# Building a minibinder around a target phenylalanine

A phenylalanine on a strand of an ADP-ribosyltransferase from Enterobacterales offers a broad, nonpolar ring for a binder to gather around. Nearby lie a second phenylalanine, an arginine and backbone groups available for hydrogen bonding. A 93-residue minibinder covers this site, mainly with two helices and two strands.

The target sequence: MSTGRNYIKKEVQEYLLDMWWMAICNSHKQANKAILLNYDEAIAVYAYTNVYPPFYEAINDALRSGENHYLVELIDSALSKLPIDESSVVHRWCPISASDINLLTSGETIINAGYTSTNLHTKRYDGSSFDCDSIRIFSHTGRNISLYSDDNGLGLEEILIPRNSRFSLLFQDAVAGFSYDLMQLPAD

The starting binder: MSSAKSIEKQVRAADLIQDRLGAEILELEEDDDDNAVVVKVSKRELSNGLEKLTAKETAALSFAISGSEEEGDSMVVRLKNVDDFLELVDAEN

The ring belongs to target F171. Every target residue discussed here is numbered above 80, and every binder residue below 80. A script chooses the swaps and applies them to the current lead, the best design so far. All structures and changes in binding are predictions, not measurements.

## The loop edge and the rim of F171

The first variant combines R44H with A55N and ranks far worse than the start. Binder position 44 only grazes target V175 either way. On helix 3, A55 nestles against target E86 with a hydrogen bond between their backbones, whereas asparagine bonds to the D85 backbone and touches I84 and H140. The larger side chain may shift how the helix meets this loop.

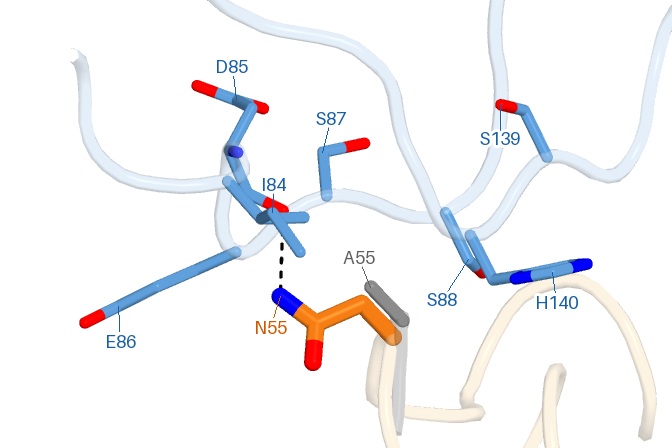
A55N near target I84, D85, E86 and H140, with the old side chain in gray, the new in orange and target residues in blue. These views use one predicted model apiece and draw its polar contacts as dashes; only those that persist from model to model count as bonds in the text.

L61I with M75V is predicted to stabilize the complex and becomes the current lead. Position 61 stays at the fringe of target M183. On strand 4, valine gives up methionine's contact with target L170 but keeps F171. Binder K43 and S68 gain hydrogen bonds to the target backbone, so the shorter side chain may let its neighbors settle closer, though neither swap is tested alone.

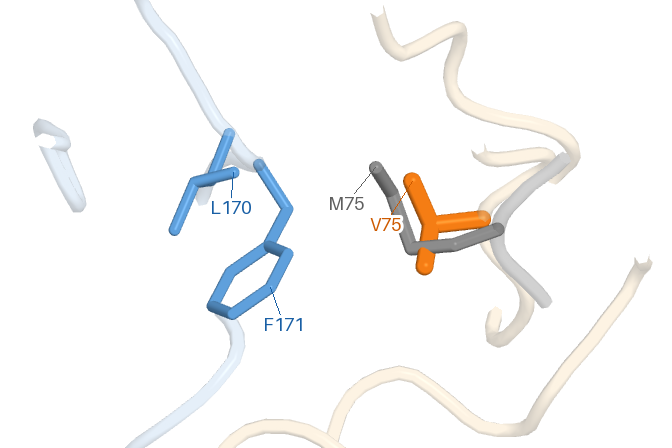
M75V beside target L170 and F171.

With K43Q and A59I, predicted binding is sharply reduced. In the lead, binder K43 lies against target F171 and A174 and bonds to the Q172 backbone, while A59 touches H140. The model cannot place this variant reliably, so there are no new contacts to explain the drop.

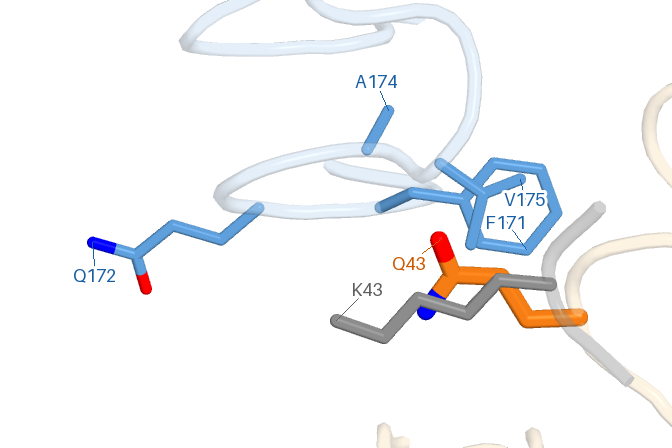
K43Q near target F171, Q172 and A174.

## Beside R136 and along the target strands

S47D and S68V together rank far worse. On helix 2, aspartate turns serine's hydrogen bond with target R136 into a salt bridge, but it also sits near the negative D181, where repulsion may offset that attraction. V68 still touches target L170 but lacks serine's bonds to the L169 and L170 backbone, and binder K43 loses its bond to Q172.

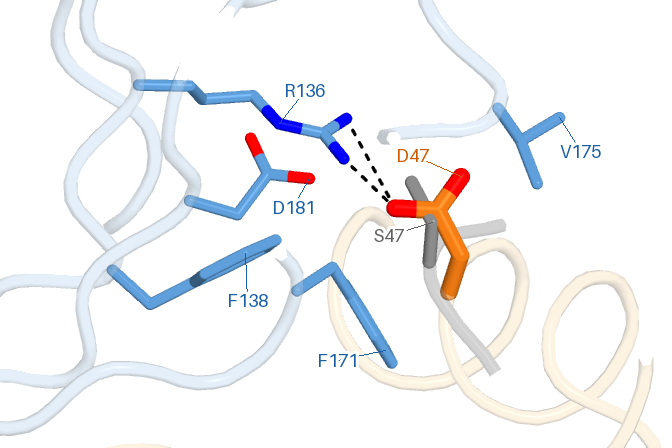
S47D with target R136, F171 and D181.

The same positions next take S47N and S68K, leaving the design far less likely to bind, by the model. No dependable pose emerges. Both serines make hydrogen bonds at close range, to target R136 and the L169–L170 backbone respectively, and longer polar groups may not fit that spacing.

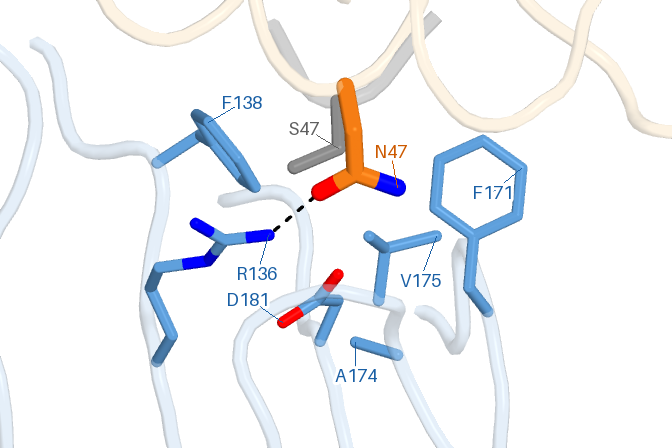
S47N near target R136, F138 and F171.

S62K, F63K and E70D greatly weaken the modelled interaction, and the binder's placement becomes uncertain. In the lead, S62 and F63 rest on target M183 and P186, nonpolar partners that probably suit charged lysines poorly. The third swap shortens the side chain that reaches the target's Q172 backbone.

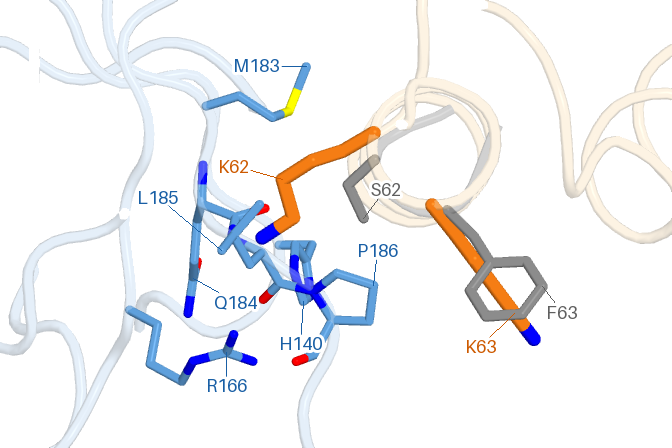
S62K and F63K laid onto the earlier design's pose, near target M183 and P186.

A variant carrying L53Y, F63L and V75W ranks far worse, with no trustworthy structure of the complex. The original residues meet target S88, P186 and F171, respectively. Tryptophan may crowd the space valine fills beside F171, but the other swaps could also contribute.

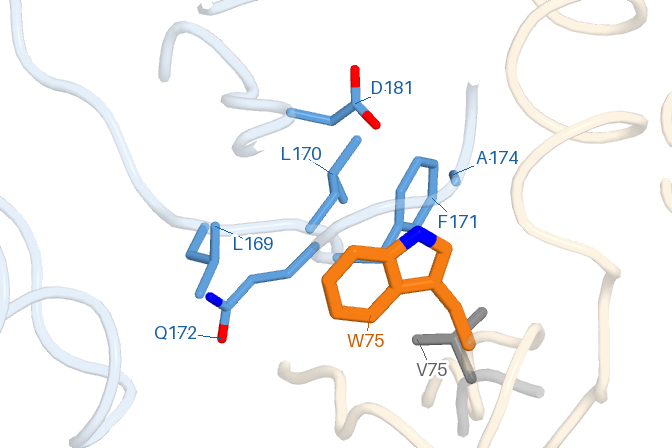
V75W laid onto the earlier design's pose, beside target L170 and F171.

S47G plus A59V is predicted to destabilize the complex substantially. Glycine loses the hydrogen bond to target R136 and keeps only a glancing contact with F171. Valine touches H140 as alanine does, and binder R44 moves onto V175. Glycine and beta-branched valine are both poor helix formers, which may add to the cost.

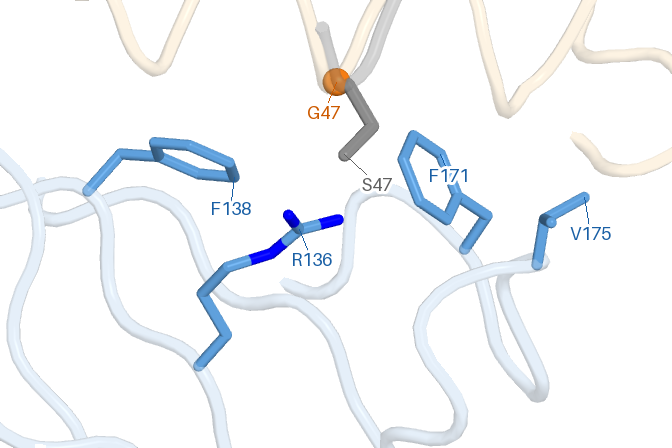
S47G beside target R136, F138 and F171.

Predicted binding is reduced by the pair S47A and E51L. Alanine keeps its contact with target F171, and leucine lies against V89, R136 and F138. However, the hydrogen bond and salt bridge to R136 both disappear, suggesting that extra nonpolar contact does not replace the arginine's polar partners.

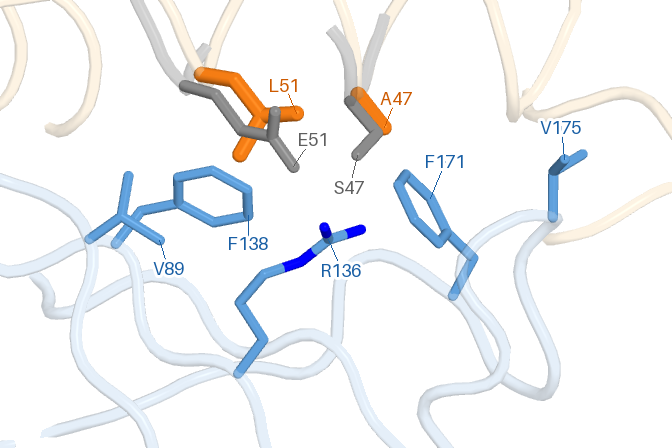
E51L and S47A with target V89, R136, F138 and F171.

## Backbone bonds and the F138 patch

K43Q with E70Q ranks worse. Q43 stays on target F171 but leaves A174, and its hydrogen bond moves from the backbone of Q172 to that of V175. Q70 keeps its bond to Q172 but no longer presses against that residue or F171. A looser fit around the ring may be responsible.

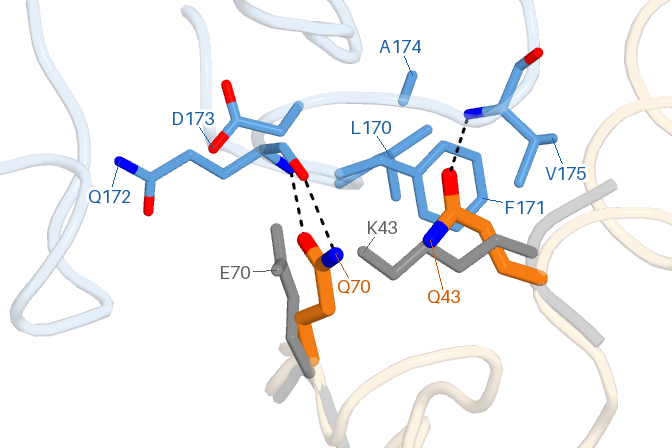
K43Q and E70Q around target F171, Q172 and V175.

After L50A and L53I, the modelled interaction gets much weaker and the pose is unresolved. Binder L50 covers target F138, a ring that alanine probably cannot reach. L53 bonds to target S88 through its backbone, and a beta-branched replacement could alter the shape of that binder loop.

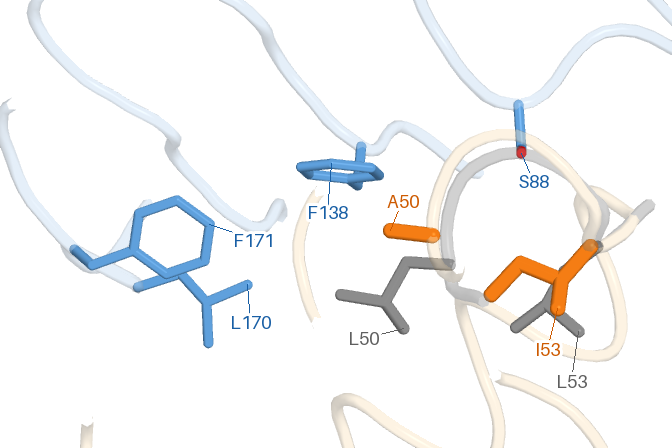
L50A and L53I near target S88 and F138.

F63Y, S68A and E70N improve predicted binding, and all three pass into the current lead. Tyrosine keeps a ring against target P186. Alanine gives up serine's hydrogen bonds but stays on L170, while N70 bonds to the backbones of both L170 and Q172. An amide can donate as well as accept hydrogen bonds, so it may take over part of serine's role. Binder L50 also gains contact with F171, and E51 fits more closely against R136.

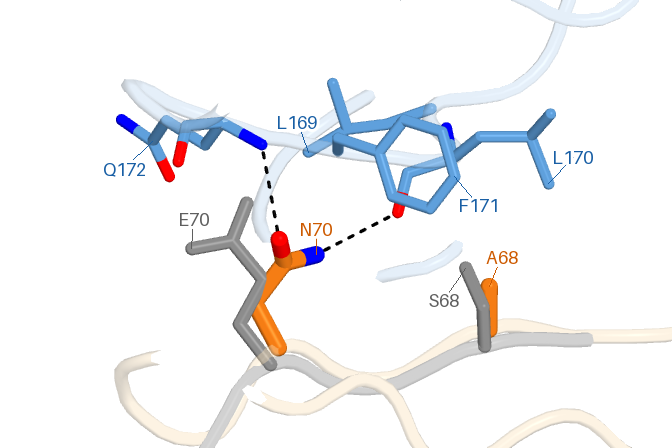
E70N and S68A along target L169, L170, F171 and Q172.

On helix 3, T58I and A59H rank better and are carried forward. Isoleucine loses threonine's hydrogen bond to target S88 and its contact with H140, but still touches S88 and F138 and now reaches M183, plausibly a better match for this largely nonpolar patch. H59 stays against H140. The backbones of binder S66 and A68 also gain bonds to target S168 and L169. Either swap, or both, could drive the gain.

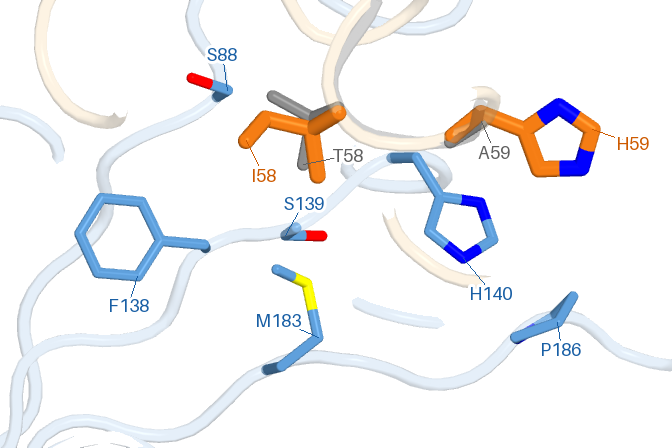
T58I and A59H with target S88, F138, H140 and M183.

## Helix 2 and the binder loops

E51W with A68M is far less likely to bind, by the model, which finds no convincing placement. Tryptophan cannot reproduce glutamate's salt bridge to target R136. Methionine may be too bulky where the binder loop runs close to target L169 and L170.

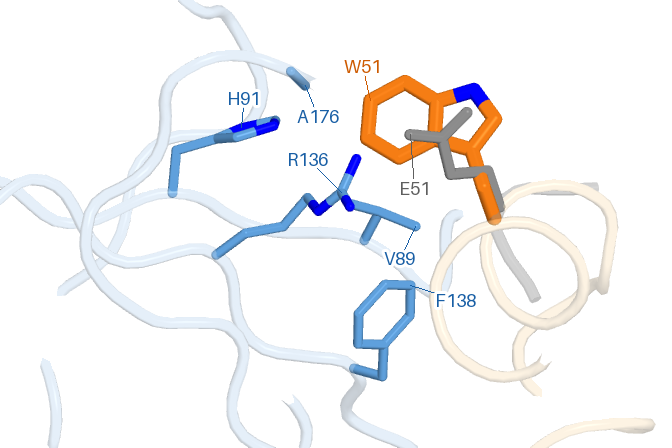
E51W near target V89, R136 and F138.

L46I and E51N reduce predicted binding by a large margin. Isoleucine still meets target F171, although binder K43 loses contact with that ring. N51 keeps a hydrogen bond to R136 but gives up the salt bridge and the close fit against R136 and F138, suggesting that glutamate's charge and reach are useful here.

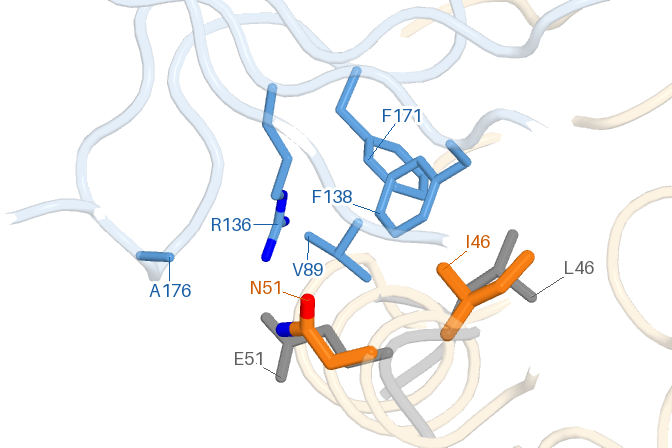
E51N and L46I with target R136, F138 and F171.

The S47W and L50M variant ranks worse. Tryptophan spreads across target R136, F171, A174 and V175, and methionine adds L170 to leucine's contacts. Yet the hydrogen bond to R136 is gone, and binder E51, A55 and S62 lose packing against R136, S88 and M183, respectively. Bulk in one place appears to loosen the fit elsewhere.

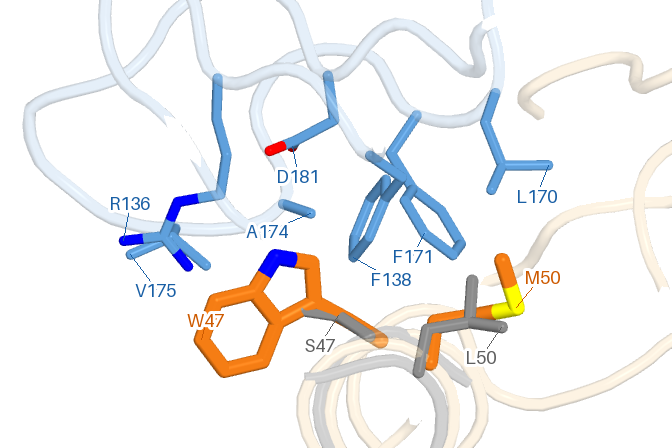
S47W and L50M among target R136, F138, L170 and F171.

Combining L46G, I65N and N70Q is predicted to destabilize the complex severely, leaving its geometry in doubt. Glycine removes a side chain from target F171, and glutamine lengthens the amide that bonds to the L170 and Q172 backbone. I65 only brushes the target, but its share of the loss cannot be separated out.

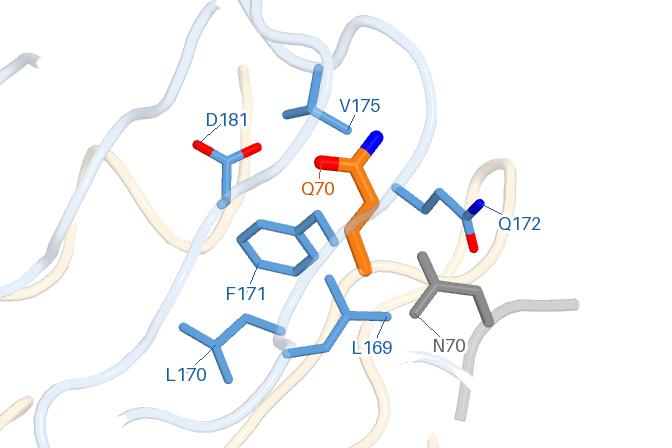
N70Q laid onto the earlier design's pose, beside target L170, F171 and Q172.

L50V with L53T ranks far worse and yields no reliable pose. In the current lead, L50 spans target F138 and F171, probably too long a reach for valine. Threonine puts a beta-branched residue where the binder backbone bonds to S88. Positions 50 and 53 change together here too, so either could be responsible.

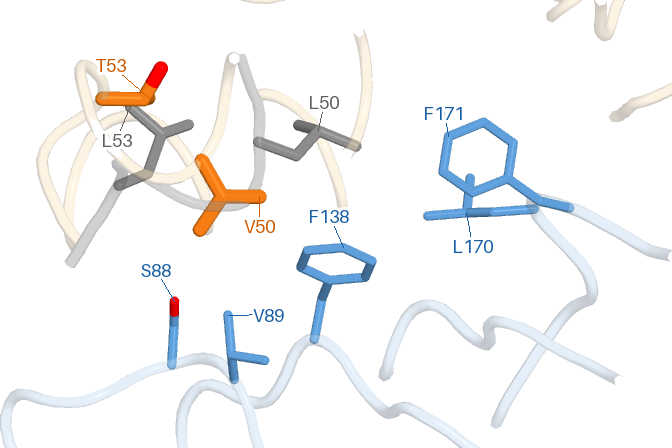
L50V and L53T laid onto the earlier design's pose, near target S88, F138 and F171.

## The whole interface

The best design carries T58I, A59H, L61I, F63Y, S68A, E70N and M75V. It ranks far better than the start, and its interface is predicted with confidence.

Its sequence: MSSAKSIEKQVRAADLIQDRLGAEILELEEDDDDNAVVVKVSKRELSNGLEKLTAKEIHAISYAISGAENEGDSVVVRLKNVDDFLELVDAEN

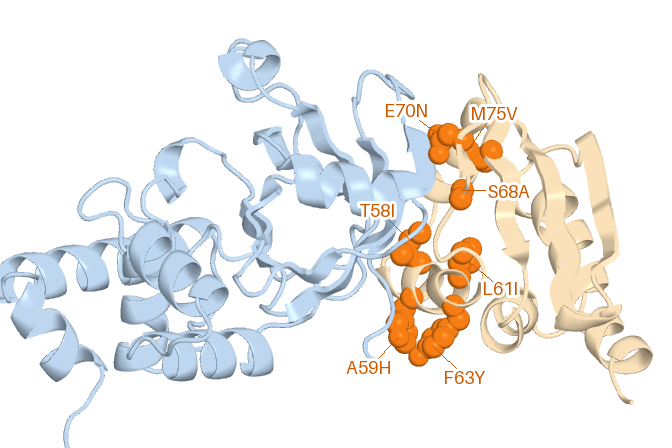
The whole final complex, with the target in pale blue, the binder in pale orange and side chains that differ from the start as orange spheres.

The predictions favor a snug enclosure of target F171 by binder K43, L46, L50 and a compact V75, with nonpolar I58 extending the cover across F138 and M183. At target R136, they favor a small, neutral hydrogen-bonding partner, S47, alongside the negative E51. Along the target backbone, they favor alanines at binder positions 55 and 68 and a short amide at 70, with L53 retained beside S88. Helix 3 completes the interface with H59 against H140, a small S62 against M183 and an aromatic ring at 63 against P186.

Because the swaps come in groups, each preference is an inference. On that basis, the predictions argue against shortening the helix 2 leucines, removing the polar partners of target R136, placing a negative charge near D181, facing M183 and P186 with lysines, or putting bulky side chains at binder positions 47, 68 and 75.